# Fitting a minibinder to an XkdX family protein

How do you cover a surface where oily and charged groups sit side by side? Our target, an XkdX family protein from Bacillota, presents leucines and tyrosines among lysine, arginines and asparagines. Burying hydrocarbon is generally favorable, but a polar group stripped of water needs a new partner.

The target sequence: MAVNSLLTKAYAVNIYRYGNRTFASIPADYHTPVKQYAAENFSLSDIDQALANGYITEQEYTETLAYVPAA

Our starting minibinder, 90 residues long: SFEELKEALDELVEKIAEKVDGENKELAYHILELILDMAYSYRKGKNRDVEIARKDIFEILEELEKYLPDDVKELVEEFKKLLEEFLEED

Backbone model:
Amino acid sequence: MAVNSLLTKAYAVNIYRYGNRTFASIPADYHTPVKQYAAENFSLSDIDQALANGYITEQEYTETLAYVPAA
Amino acid sequence: SFEELKEALDELVEKIAEKVDGENKELAYHILELILDMAYSYRKGKNRDVEIARKDIFEILEELEKYLPDDVKELVEEFKKLLEEFLEED
Repeated sequence: MAVNSLLTKAYAVNIYRYGNRTFASIPADYHTPVKQYAAENFSLSDIDQALANGYITEQEYTETLAYVPAA
Repeated sequence: SFEELKEALDELVEKIAEKVDGENKELAYHILELILDMAYSYRKGKNRDVEIARKDIFEILEELEKYLPDDVKELVEEFKKLLEEFLEED
């Protein structure tokens, strides 16, 4: 089953920015692509805020940061 | 209003059910559900930044249009107009 890039973006926005979805509520095939999308497209502030708001777990936060390119 | 937006969405979903099959139909349903959730979250005060909400919602919706036949796109354009009005209401 191919991962759709538009749905990946929509999941990432709803998880990190809005808290309308959790990783547990979306297909497992989308978990890594969504974290990669967030790391590549959201600010570190957005990702930090997602953890602070309880939208993502500490494990998910750590995994997302691992995809952020090094300075 | 939210009720007008939801009526427009219901009409769009019915047209998609009639005209779109397979993966594009499932994609459209998932995307539209997420769009409504984002718009509703704005009205409930969960996200008060109208500029961010407009950017996210319209970018996603315009990309979705590319997967849809022309007669469905007409209803998407009507939905977009109502959505813009809804997001600007205060």

Every structure and outcome here is a computational prediction, and none comes from an assay. The binder meets the target with helix 2, helix 3 and the loop between them. Each step makes substitutions in the working design, meaning the best one so far.

## 1. M38I+D56I

We begin with binder M38, on helix 2, touching target N14 and Y18. On helix 3, D56 touches target V13, salt-bridges R17 and hydrogen-bonds to Y18. When the pair is modeled, the complex is destabilized. I38 keeps methionine's partners and adds V13, but I56 retains only V13. Losing the carboxylate's polar bonds is the likely cost.

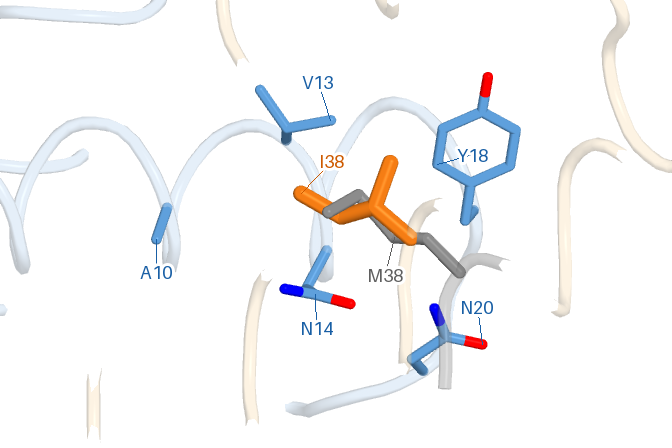
M38I beside target V13, N14 and Y18, with the old side chain gray, the new one orange and target residues blue. Dashes in these pictures mark polar contacts in a single prediction; only those that persist from model to model count as bonds in the text.

## 2. E59Q+E63K

On helix 3, E59 pairs with target K9, and E63 rests against target L6. These substitutions yield a looser predicted binder. Q59 still hydrogen-bonds to K9, while K63 stays on L6 but brings a positive charge near K9. We have probably traded attraction for repulsion.

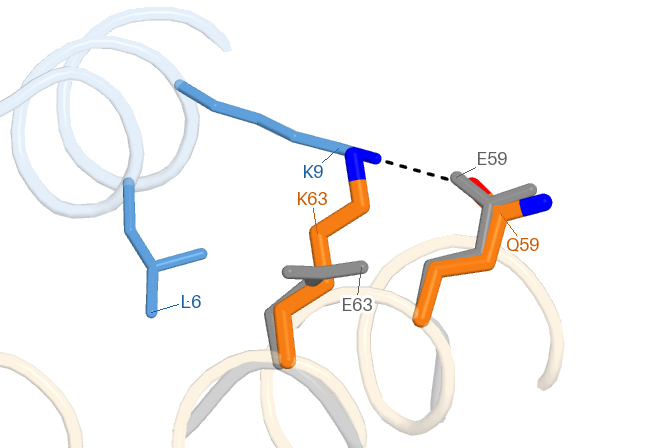
E59Q+E63K with target L6 and K9.

## 3. L34V+D56S

L34, on helix 2, nestles among target A10, Y11, N14 and R21, while D56 bonds to target R17 and Y18. The prediction places this variant far below the working design. No reliable bound arrangement emerges, so we can only suspect that shortening both side chains removes central support.

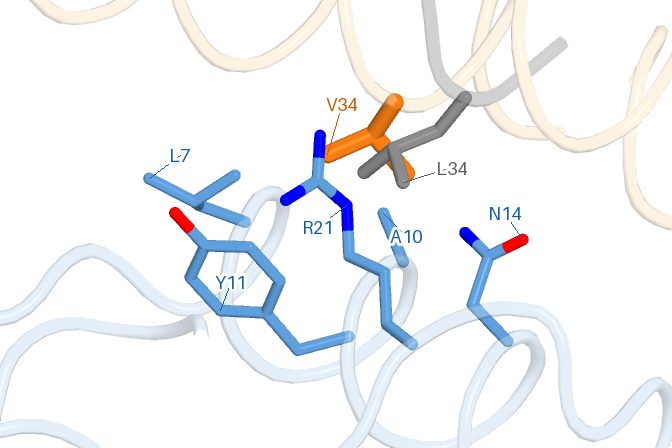
L34V amid target A10, Y11, N14 and R21.

## 4. M38Y+E59D

M38 lies against target N14 and Y18, and E59 reaches target K9. Modeling these substitutions greatly destabilizes the complex. Y38 keeps only Y18, D59 hardly reaches K9, and binder N47 comes off Y18. The ring may be too bulky and the acid too short.

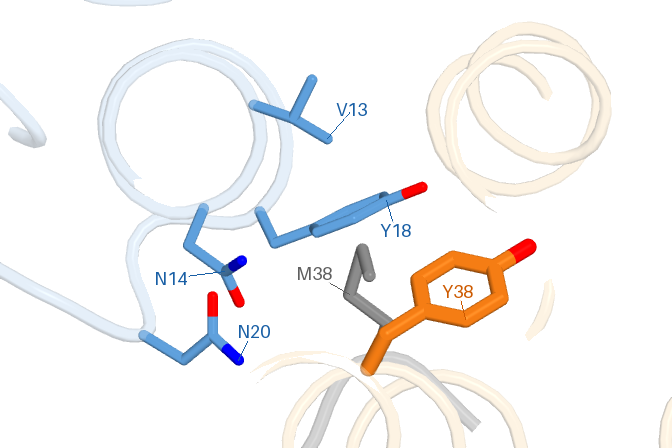
M38Y near target V13, N14, Y18 and N20.

## 5. E33M+E63K

E33, on helix 2, grazes target R21, and E63 touches target L6. The resulting binder is expected to be looser. M33 finds no lasting partner, and K63, still on L6, again sits near target K9. Repulsion is a plausible cause, though E63K has company both times.

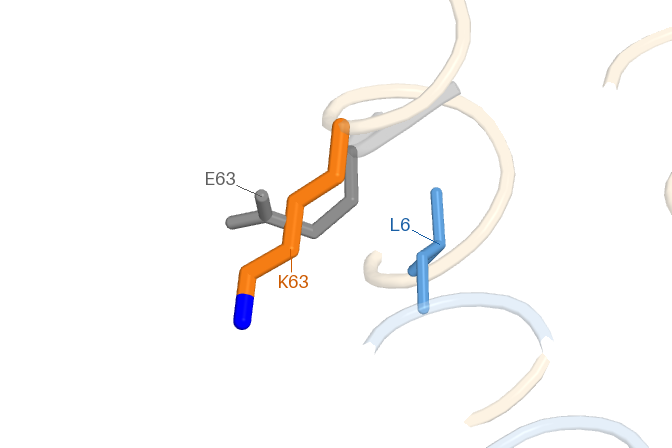
E63K next to target L6.

## 6. I52F+E59R+I60V+Y67W

Along helix 3, I52 skims target R17 and Y18, E59 pairs with K9, I60 covers L6, K9 and A10, and Y67 touches L6. This set is computed to fall far below the working design. F52 leans on R17 and W67 on L6, but R59 loses the salt bridge and V60 keeps only L6. Charge reversal and thinner packing may both contribute.

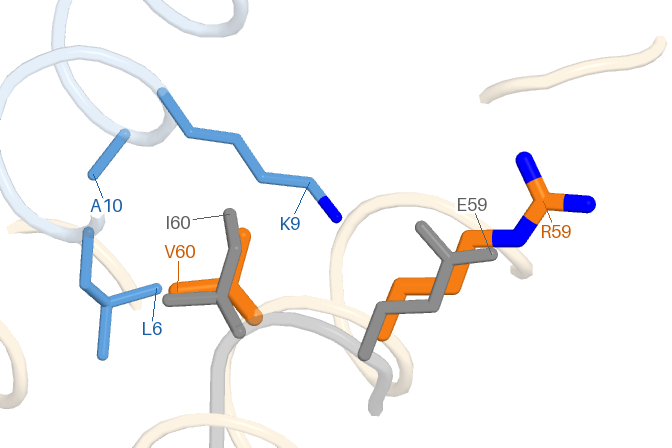
E59R+I60V facing target L6, K9 and A10.

## 7. D56Y+I60Q

D56 engages target V13, R17 and Y18, and I60 spans target L6, K9 and A10. With both replaced, the modeled complex is less stable. Y56 touches V13 and Y18 without aspartate's polar bonds, and Q60 holds only A10. As in step 1, packing seems a poor replacement for those bonds.

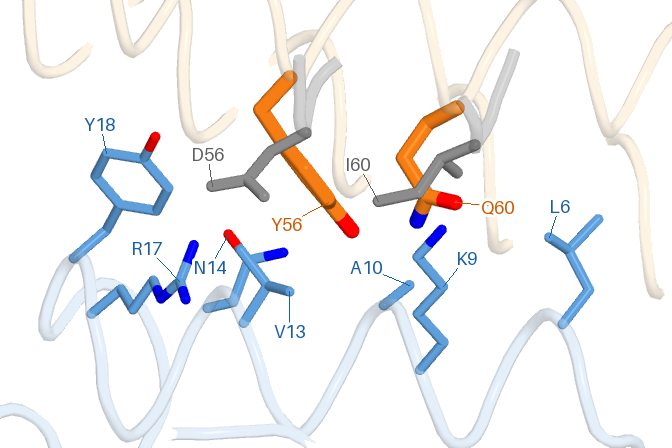
D56Y+I60Q with target L6, K9, A10, V13, R17 and Y18.

## 8. M38F+I60F

Now phenylalanine replaces both M38, against target N14 and Y18, and I60, against target L6, K9 and A10. This yields a much looser predicted binder. Its placement is too uncertain to read contacts from, but two rigid rings may overcrowd the interface.

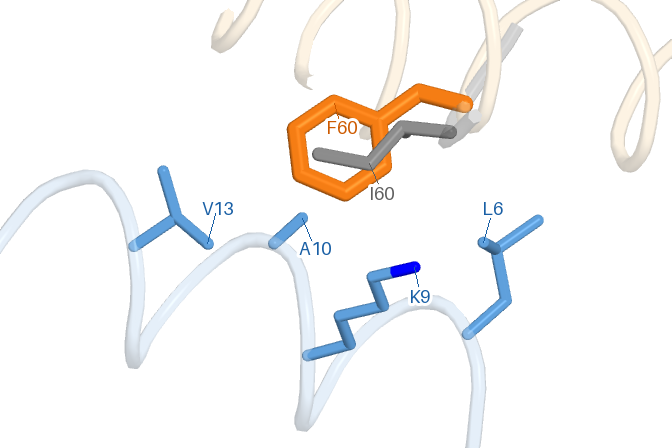
I60F beside target L6, K9, A10 and V13.

## 9. S41D+E59F

S41, on helix 2, hydrogen-bonds to target N20, and E59 pairs with target K9. The calculation puts this variant below the working design. D41 preserves the hydrogen bond, while F59 lies against K9 and binder I60 loses touch with that lysine. The missing salt bridge is our likeliest explanation.

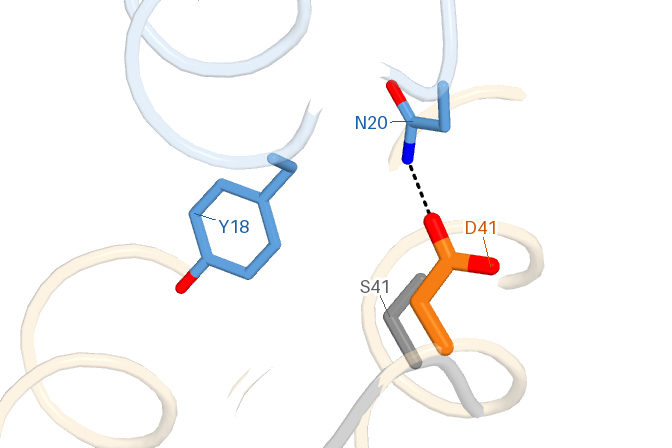
S41D near target Y18 and N20.

## 10. H30F+I31V

On helix 2, H30 touches target L7, and I31 touches target L6 and L7. When these substitutions are modeled, the complex is stabilized, and we carry both forward. The partners are unchanged, so contacts alone don't explain the gain. Phenylalanine may suit an oily leucine better than polar histidine does, but we cannot separate its effect from valine's.

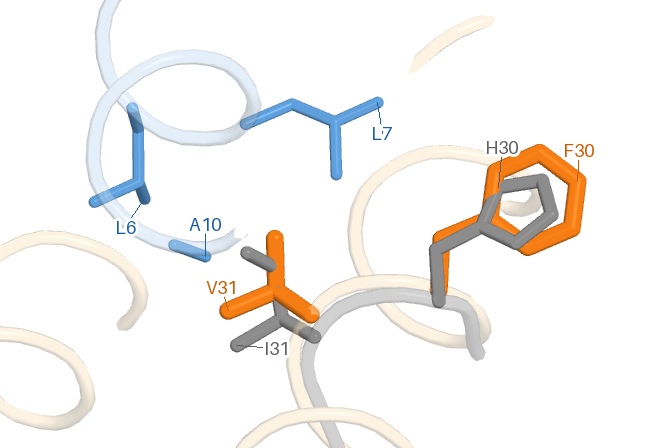
H30F+I31V against target L6, L7 and A10.

## 11. I52L+E63S

I52 sits at the fringe of target R17 and Y18, and E63 rests on target L6. The predicted binder is about equivalent to the working design, which we keep. Both new residues reproduce the old contacts, suggesting that position 63 can do without a negative charge.

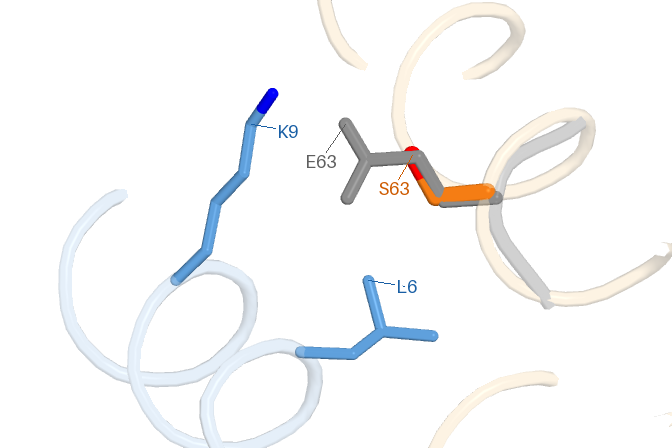
E63S with target L6 and K9.

## 12. D37N+Y67F

D37, on helix 2, salt-bridges target R21 and meets target N20 through packing and a backbone hydrogen bond. Y67 touches target L6. The prediction ranks the pair below the working design. N37 keeps only the backbone bond, and F67 scarcely reaches L6. Neutralizing the acid probably hurts, and weaker packing may add to it.

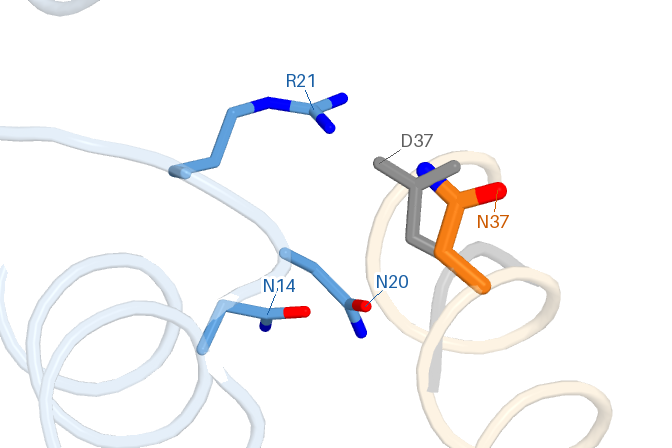
D37N beside target N14, N20 and R21.

## 13. E26R+L34F+K46E+A53V

L34 sits among target A10, Y11, N14 and R21. The others make glancing contacts: E26 with target M1, K46 with target Y18, G19 and Y55, and A53 with target Y18. In the model, the complex is destabilized.

F34 adds target L7 and V53 settles on Y18, but R26 and E46 have no stable partners, and binder D37 loses its backbone bond to target N20. Perhaps the larger ring displaces helix 2, though any of the four could be responsible.

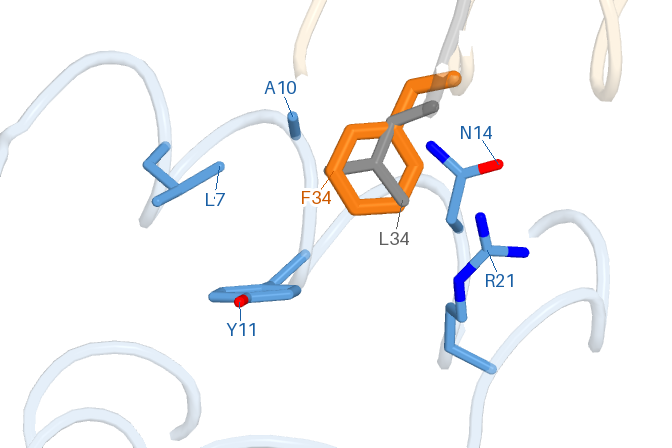
L34F among target L7, A10, Y11, N14 and R21.

## 14. I52T+I60Y

I52 brushes target R17 and Y18, and I60 now covers target K9 and A10. The substitutions yield weaker predicted binding. T52 only brushes Y18, Y60 keeps only A10, and binder D56 loses target V13 and its salt bridge to R17. A ring at 60 may push its neighbors out of position.

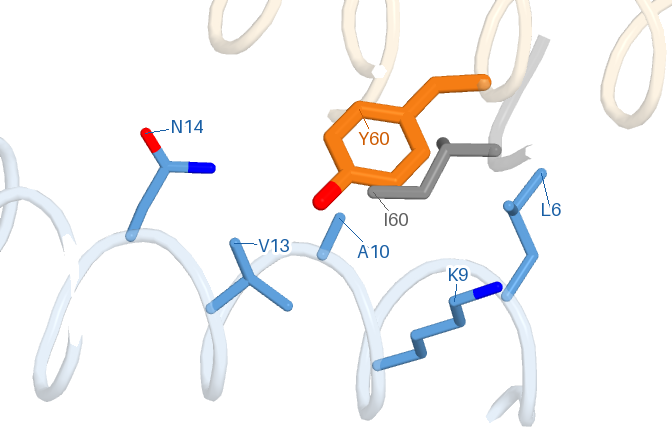
I60Y near target K9, A10 and V13.

## 15. N47D+R48I

In the loop, N47 touches target Y18, while R48 has no consistent partner. The computed result places this pair above the working design, so both stay. D47 lets go, I48 takes over on Y18, and binder K46 gains a hydrogen bond to target Y55. Hydrocarbon against the ring plausibly helps, as might less positive charge near target R17.

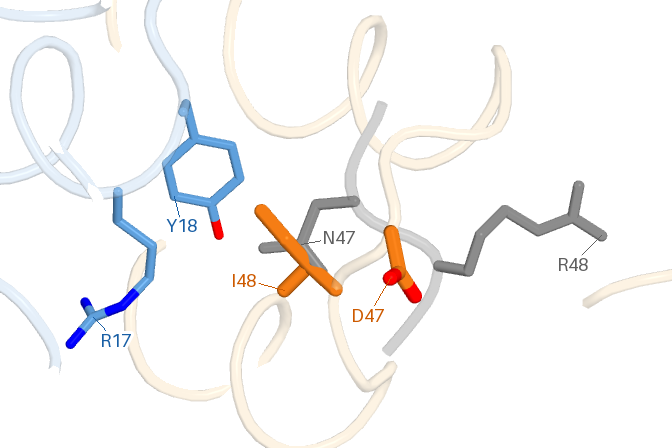
N47D+R48I beside target R17 and Y18.

## 16. I48V+L64R

Our new I48 lies on target Y18, and L64, on helix 3, lies on target L6. Once these changes are modeled, the complex loses stability. V48 touches target R17 and Y18, and R64 stays on L6, but binder Y67 leaves it. Despite added contacts elsewhere, a charge beside that leucine is probably costly.

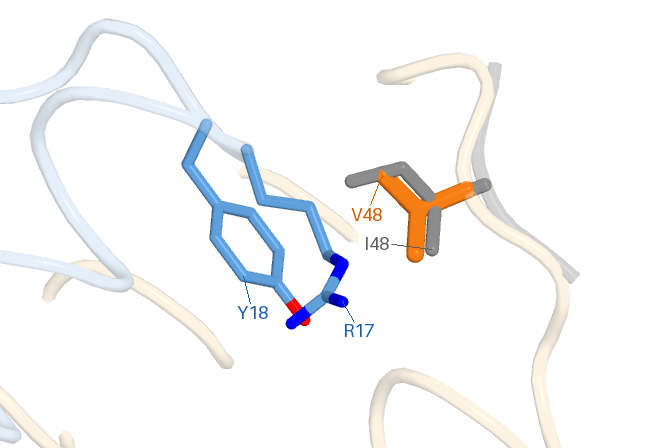
I48V with target R17 and Y18.

## 17. E18A+S41T+I52T+F86V

S41 now only grazes target Y18 and N20, and I52 rests on target R17. Binder E18 and F86, on helices 1 and 4, make no sustained target contact. Together the substitutions yield a tighter predicted binder, and all four are carried forward.

T41 presses on Y18 and hydrogen-bonds to N20, T52 keeps R17, and binder M38 gains target V13. A18 and V86 remain unengaged. Threonine's methyl and hydroxyl seem well matched to position 41, although its contribution isn't isolated.

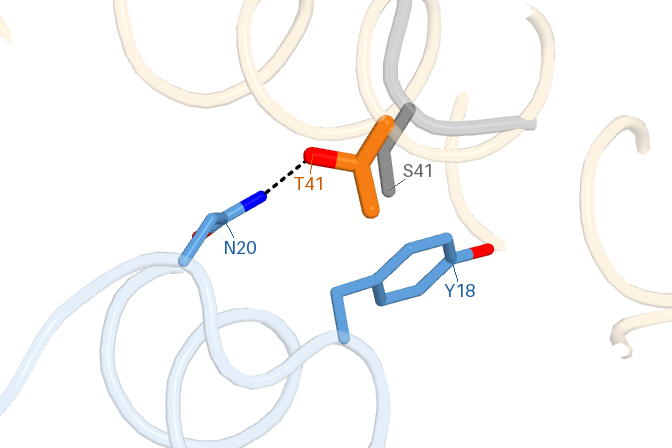
S41T next to target Y18 and N20.

## 18. M38I+I60L

M38 covers target V13, N14 and Y18, and I60 covers target K9 and A10. The prediction puts this pair about level with the working design, and we adopt neither. Both positions keep their partners, so similarly sized aliphatic chains appear acceptable. That also points toward D56I as the trouble in step 1.

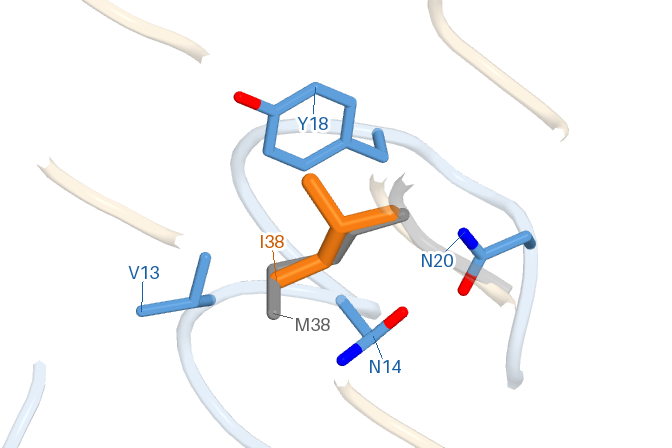
M38I against target V13, N14, Y18 and N20.

## 19. E59D+E62D

E59 salt-bridges target K9, while E62, also on helix 3, has no regular target contact. When both are shortened, the modeled complex is destabilized. D59 barely reaches K9, and D62 stays free. Binder E33 gains a salt bridge to target R21, but V31 loses target L7 and I48 loses target R17. As in step 4, the acid at 59 seems to need glutamate's length.

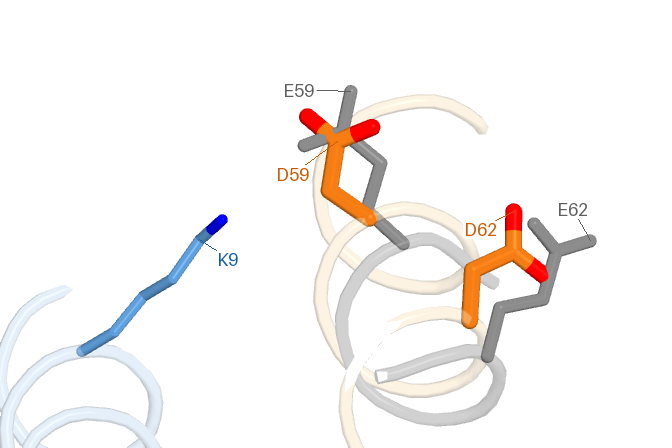
E59D+E62D with target K9.

## What this target wants

The best design comes from step 17 and carries E18A+H30F+I31V+S41T+N47D+R48I+I52T+F86V. It is predicted to bind far better than the start, and its interface is modeled with confidence.

Its sequence: SFEELKEALDELVEKIAAKVDGENKELAYFVLELILDMAYTYRKGKDIDVETARKDIFEILEELEKYLPDDVKELVEEFKKLLEEVLEED

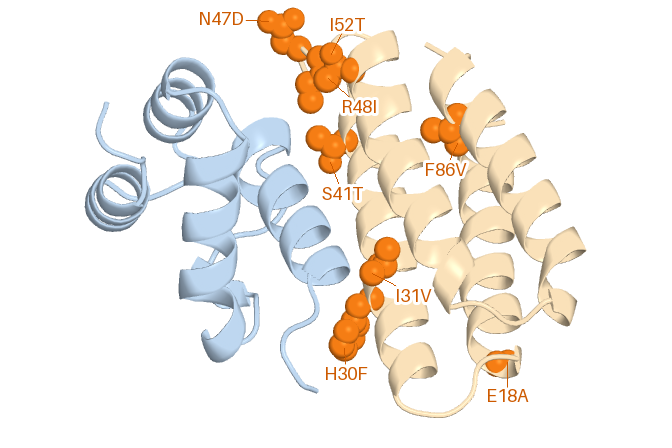
The final complex, with the target pale blue, the binder pale orange and side chains that differ from the start as orange spheres.

The predictions favor a moderately sized hydrophobic center: leucine at binder position 34, methionine or isoleucine at 38, and isoleucine or leucine at 60. Beside it, binder F30, V31, L64 and Y67 cover the patch formed by target L6 and L7.

Around that center, they favor acids that reach the target's bases, with binder D37 meeting R21, D56 meeting R17, and E59 meeting K9. Target Y18 appears to suit mixed company, a hydrogen bond with binder D56 and packing from M38, T41 and I48. Binder T41 also bonds to target N20, and K46 to target Y55.

They disfavor designs with aromatic rings at binder positions 34, 38 or 60, positive charges at 59, 63 or 64, any of those three acids removed, or E59 shortened. Because the substitutions come in groups, each preference remains an inference, but together they suggest that fit and charge pairing matter more than simply adding contacts.